# Side-chain replacements in a minibinder against a Pseudomonas DUF4376 domain-containing protein

Target sequence: MYWMGGQLMNGFAVRADGRGCRAVDGVEHLLEGEVFSVEYPTLALNATDRLALIADERFRREEAGIVVQGLAIQTDRASQAKLTRAAVRASRDANYVIHWKLENGSFVQLDARQVQVCDSAVDAYVQACFMRESELVDAVDAGLYEASMLIAGWPAVEFSAAPELL

Starting binder: NYLKGMLINVPEIIKMMRFIREVDKRLKRGEEVSPDELERAEEYKEFLKNLGPLPPDIKAALQ

Predicted complex (target, then binder):
Amino acid sequence: MYWMGGQLMNGFAVRADGRGCRAVDGVEHLLEGEVFSVEYPTLALNATDRLALIADERFRREEAGIVVQGLAIQTDRASQAKLTRAAVRASRDANYVIHWKLENGSFVQLDARQVQVCDSAVDAYVQACFMRESELVDAVDAGLYEASMLIAGWPAVEFSAAPELL
Amino acid sequence: NYLKGMLINVPEIIKMMRFIREVDKRLKRGEEVSPDELERAEEYKEFLKNLGPLPPDIKAALQ
């Protein structure tokens, strides 16, 4: 049985803000402010939705790992904490040595200088991830955000050795 | 149509996406994932795959 022009018709009741919908058997099932659509709608995001996606993307990138002088260093929050602790030890003991587990599960021995290089690289990378998030948050607030920005402009994960000229 | 009567909104789609990503991350790291978590992640993937056009932001985030 089909309804036309006020008759029963399958479709979707779309929220006034476009952020949600529900399947309905006809326009008589609409609630106040809803709009009927025969086709499944492309849902709209508001600023809060965009900020959530941006924070999620920053977190994913933050924990993705980096390569420092050919070493694949994990950058999850636990690894960040362990590296910070090791760097504190290295700053106080030039003979400090640690066995470090790489992303692939193998171990390398790092001396005090290498620990500090890795810590600096991870710190710079994480800071760059948060700077990119801040840029995207500012874009949302300014009405300049575009969907393509979500996966672009994040910091590179390859860190070549900077000369130790300090 | 399985979607009949079901509420679909952006915050819930984002929660499904987070869950999928978390399960995938734990599997990649060799961390424990329960059978219930694996099943739910697969259900969410299938749901989002069959849902219809996704907002461009969400589509990009899932790729």

All structures and binding effects here are computed estimates that only experiments could confirm.

## K4E, V10S and D57N

Binder K4 formed a salt bridge with target D25, V10 lay against target R19, L43, L45 and D49, and D57 contacted target L45, Y145 and A147. Replacing all three was predicted to impair binding greatly. No reliable pose emerged, so the loss could not be traced to particular contacts.

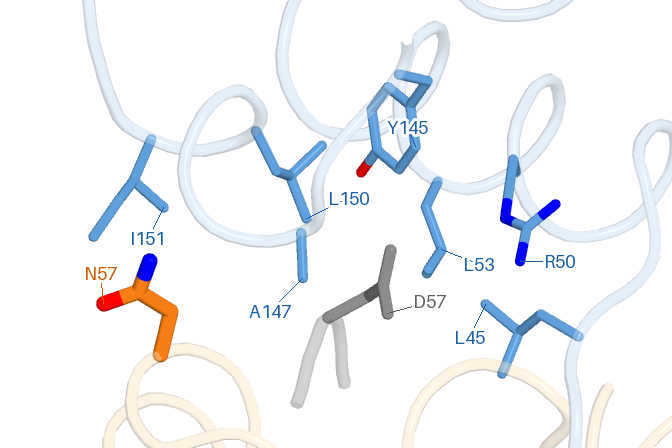
D57N is overlaid on the earlier pose near target L45, R50 and Y145, with the old side chain gray, the new one orange and target residues blue. The close-ups each come from a single predicted structure, whose polar contacts are dashed; only those that persist from model to model count as bonds in the text.

## L7Q, N9Y and D57I

Binder L7 and N9 only grazed the target, while D57 hydrogen-bonded to target Y145. The calculation strongly disfavored this design. The binder shifted, I57 found no stable partner, and binder R18 and R21 lost contacts with target D56 and E57. New contacts from Q7 to target Y40 and from Y9 to target L150 and I151 apparently could not compensate.

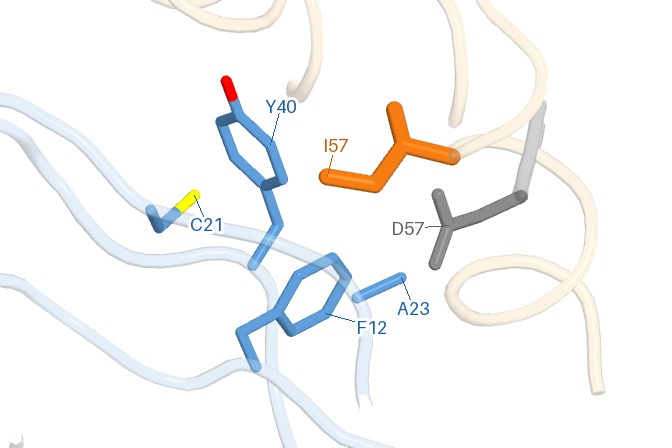
D57I is shown with the old binder overlaid on the new pose, near target F12, C21, A23 and Y40.

## N9T and N50R

Binder N9 brushed target R15, R19, G20 and L43, and N50 had no lasting contact. The pair was predicted to improve binding and entered the running best. Neither new side chain gained a partner, but the pose moved: binder V10 traded target R19 and L43 for L53, and binder I14 gained target A52 and D56. This reseating of the first helix may explain the gain.

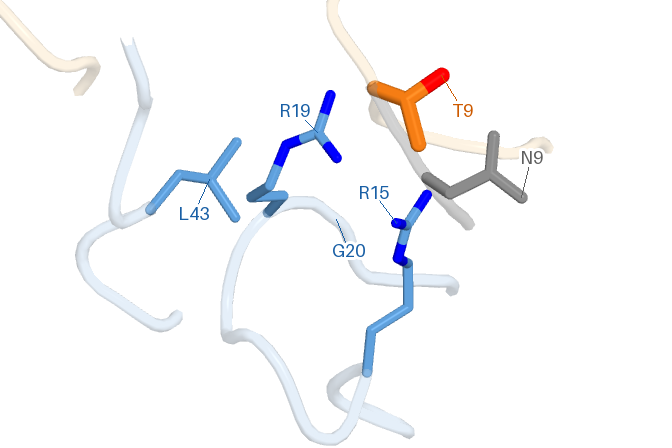
N9T is shown beside target R15, R19, G20 and L43.

## R29L and I58K

Binder R29 bonded to target Q74 and D76, and I58 rested on target L45. The design was expected to be a weaker binder than the running best. Neither new residue held a contact, and binder V10 also left target L45. Leucine cannot make arginine's polar bonds, and lysine probably suited the nonpolar L45 poorly.

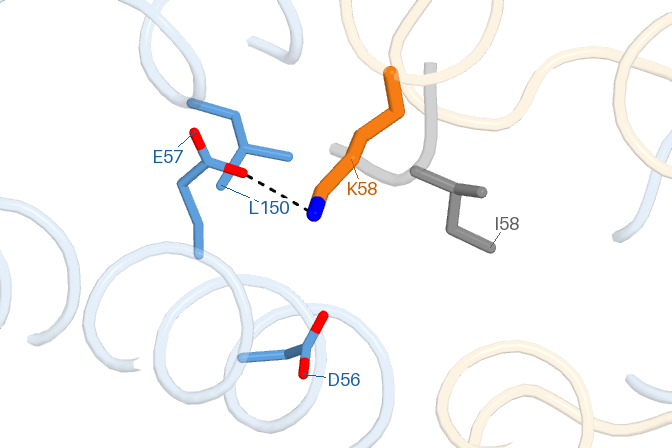
I58K is shown with the old binder overlaid on the new pose, near target D56, E57 and L150.

## I8V, R29V and P55F

Binder I8 lay against target C21 and Y40, R29 bonded to target Q74 and D76, and P55 covered target L43 and L45. These replacements were computed to be highly unfavorable. V8 kept only its backbone hydrogen bond to target C21, V29 had no partner, and F55 retained only target L43. Losses at three sites probably added up.

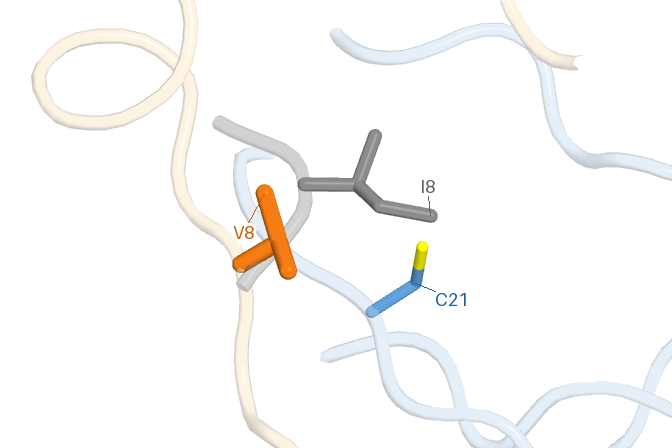
I8V is shown beside target C21, with the old binder overlaid on the new pose.

## R29Y and D57R

Binder R29 paired with target D76, while D57 now touched target L45 and formed a salt bridge with target R50. The calculation disfavored the design. Y29 hydrogen-bonded to target E103, and R57 paired with target D56 and E57, close to the like-charged target R60. Reversing the charge plausibly cost the anchor at target R50.

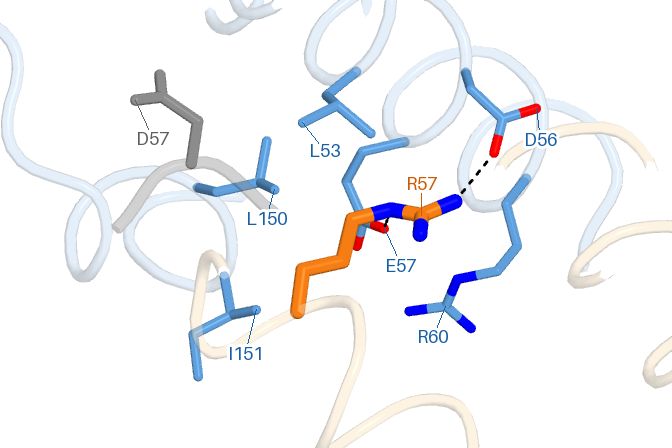
D57R is shown near target D56, E57 and R60, with the old binder overlaid on the new pose.

## K4Y, M17F and D57R

Binder K4 and D57 formed salt bridges with target D25 and R50, respectively, and M17 skimmed target D56. A much weaker binder was expected from this combination. Its pose was too uncertain to interpret, although removing two charge pairs may have contributed.

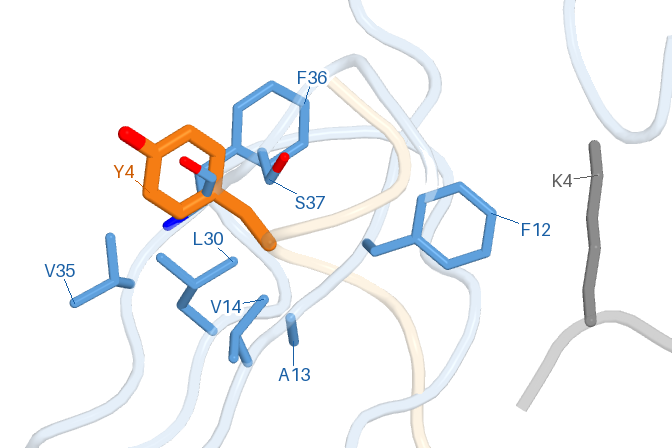
K4Y is overlaid on the earlier pose, near target F12, V14, L30 and F36.

## K4L and I8T

Binder K4 paired with target D25, and I8 sat against target C21 and Y40. The replacements were predicted to impair binding. L4 merely grazed target A23, and T8 kept only the backbone bond to target C21. Binder V10 returned to target R19 and L43, suggesting that weaker loop contacts undid the earlier reseating.

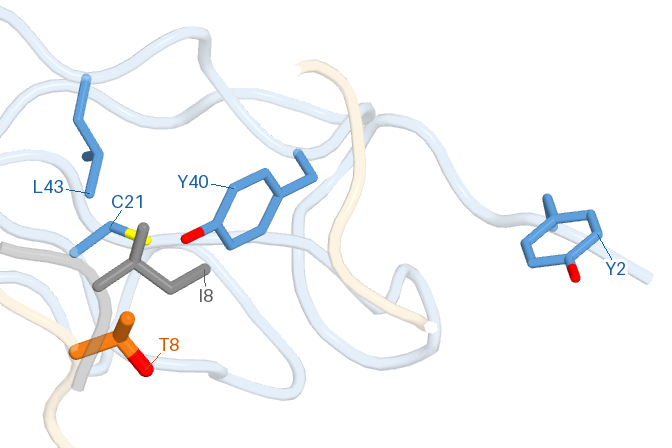
I8T is shown among target Y2, C21, Y40 and L43.

## I14N and R18I

Binder I14 nestled against target A52, L53 and D56, while R18 paired with target D56 and leaned on target F59. Replacing both was computed to be very unfavorable. N14 hydrogen-bonded to the backbone of target A52 but lost L53, and I18 hardly reached target D56. The likely problem was a polar residue where a hydrophobic one had fitted, and a hydrophobic one where a charge had.

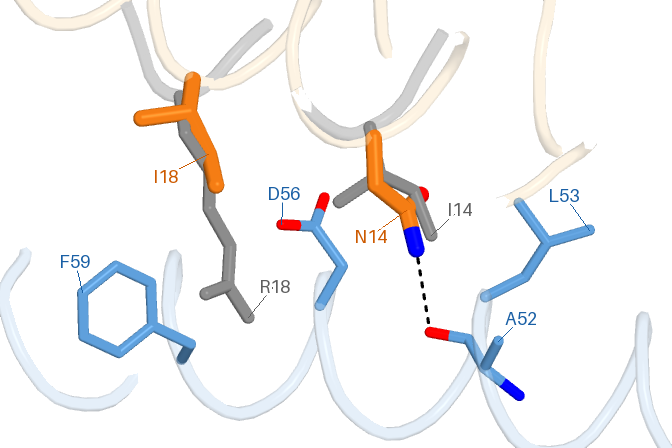
I14N and R18I are shown facing target A52, L53, D56 and F59.

## L7E, P55N and D57E

Binder L7 lightly touched target C21 and R22, P55 covered target L43 and L45, and D57 contacted target L45 and R50. The calculation favored this design, which became the running best. E7 formed a salt bridge with target R15, and N55 hydrogen-bonded to the backbone of target P41 and L43. The longer E57 kept its predecessor's partners and added target A147, while binder L51 and L54 gained target Y40. The added polar bonds probably helped, though no replacement was tested alone.

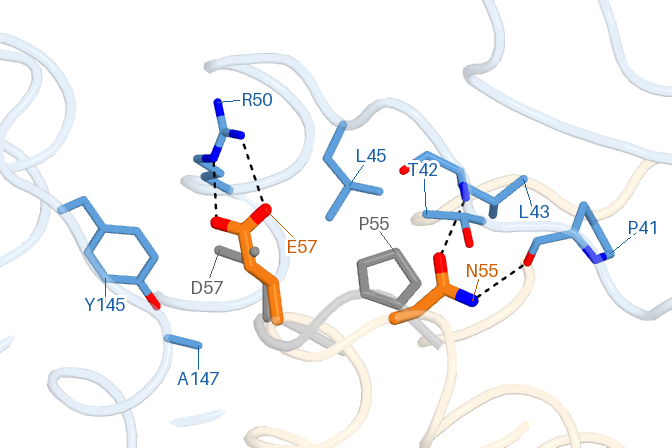
D57E and P55N are shown near target P41, L43, L45, R50 and A147.

## L54F, E57D and A61V

Binder L54 contacted target Y40 and T42, E57 paired with target R50, and A61 grazed target L53, E57 and L150. Predicted binding was essentially unchanged, so the running best stayed. F54 preserved both contacts, D57 exchanged its salt bridge for a hydrogen bond to target Y145, and V61 met target L150. Gains and losses seemed to balance.

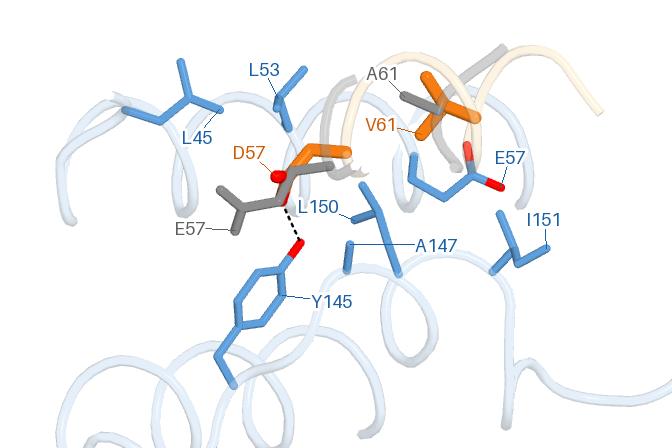
E57D and A61V are shown near target L45, L53, Y145 and L150.

## V10L, R21Y and N55E

Binder V10 touched target L45, D49 and L53, R21 paired with target D56, and N55 bonded to the target backbone. The design was expected to bind far more weakly. L10 kept the same partners, but Y21 traded the salt bridge for a hydrogen bond to the backbone of target E63. E55 lost its hold, and binder L51 and L54 left target Y40. Glutamate lacks asparagine's side-chain hydrogen-bond donor, which may partly explain the result.

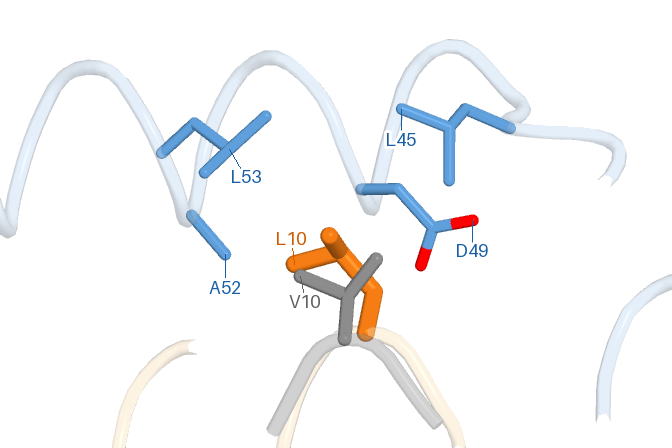
V10L is shown against target L45, D49, A52 and L53.

## E7Q and A60M

Binder E7 paired with target R15, and A60 touched target A147 and L150. The calculation was about neutral, and neither replacement was kept. Q7 stayed against target R15 and hydrogen-bonded to the backbone of target C21, while M60 added target S148 and I151. These gains perhaps offset the lost salt bridge and the release of binder Q63 from target E57 and R60.

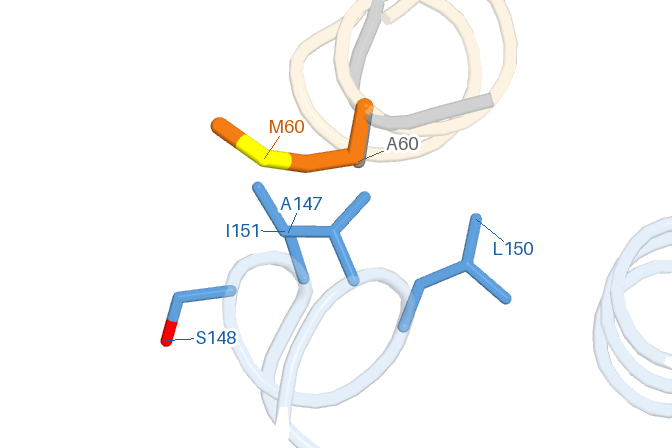
A60M is shown beside target A147, S148, L150 and I151.

## M6L, I8F and I14Y

Binder M6 brushed target C21 and R22, I8 held target C21, and I14 contacted target A52, L53 and D56. This set was predicted to impair binding severely. L6 changed little and F8 added target R22, but Y14 kept only target D56. The aromatic ring may have fitted poorly beside target A52 and L53.

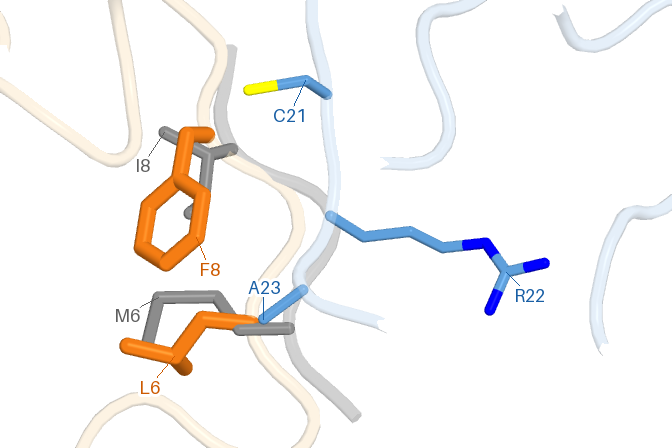
I8F and M6L are shown near target C21, R22 and A23.

## R18M, R50I and Q63R

Binder R18 engaged target D56 and F59, R50 now rested on target Y40, and Q63 hydrogen-bonded to target E57 and R60. The replacements were computed to be unfavorable. I50 retained target Y40, but M18 only skimmed target D56. R63 paired with target E57 while approaching target R60 and R61, so repulsion may have compounded the lost salt bridge at binder position 18.

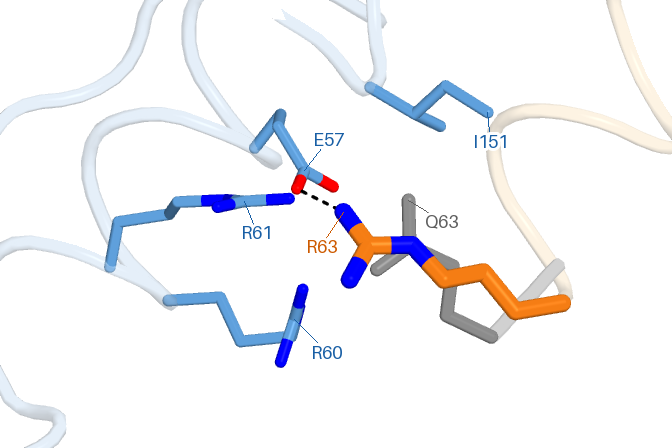
Q63R is shown among target E57, R60, R61 and I151.

## M6W, V10S and I14W

Binder M6 grazed target C21 and R22, while V10 and I14 together covered target L45, D49, A52, L53 and D56. The calculation heavily disfavored the design. W6 remained peripheral, S10 kept only target L45, and W14 lay against target L53 and L150 in a shifted pose. Shrinking one hydrophobic anchor while enlarging the other probably unseated the helix.

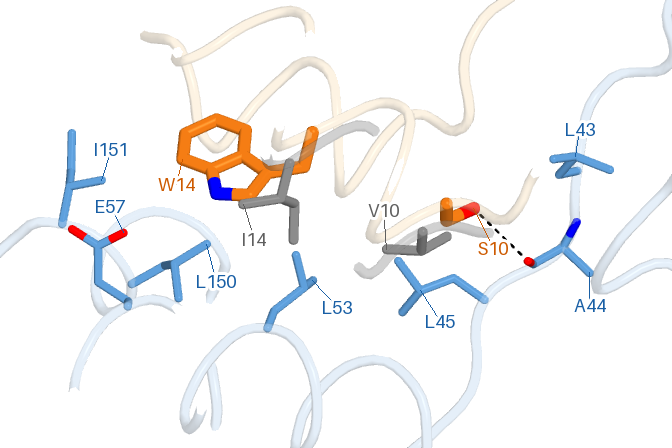
V10S and I14W are shown near target L45, L53 and L150, with the old binder overlaid on the new pose.

## The resulting binder

The best design overall carried L7E, N9T, N50R, P55N and D57E. It had a confidently modelled interface and was predicted to bind far better than the starting design.

Final sequence: NYLKGMEITVPEIIKMMRFIREVDKRLKRGEEVSPDELERAEEYKEFLKRLGPLNPEIKAALQ

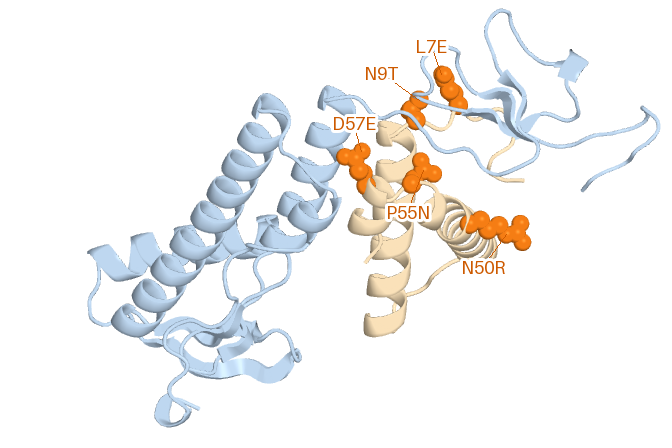
The final complex is shown with the target pale blue, the binder pale orange and side chains that differ from the start as orange spheres.

## What this target wants

The predictions favored compact hydrophobic residues at binder positions 10 and 14, covering target L45, A52 and L53, and isoleucines at 8 and 58, against target C21 and L45. Binder F47, R50, L51 and L54 gathered around target Y40.

Around these, the favored pattern was arginine at binder positions 18 and 21 facing target D56, an acid at 57 near target R50 or Y145, and asparagine at 55 bonding to the target backbone. Glutamate at binder position 7 paired with target R15, although a design with glutamine there fared similarly.

Because replacements always came in groups, individual effects remained inferences. The calculations disfavored designs with serine at binder position 10, asparagine or an aromatic residue at 14, a nonpolar residue at 18, or a non-acidic residue at 57, as well as those that replaced K4 or R29 or brought another positive charge close to target R60.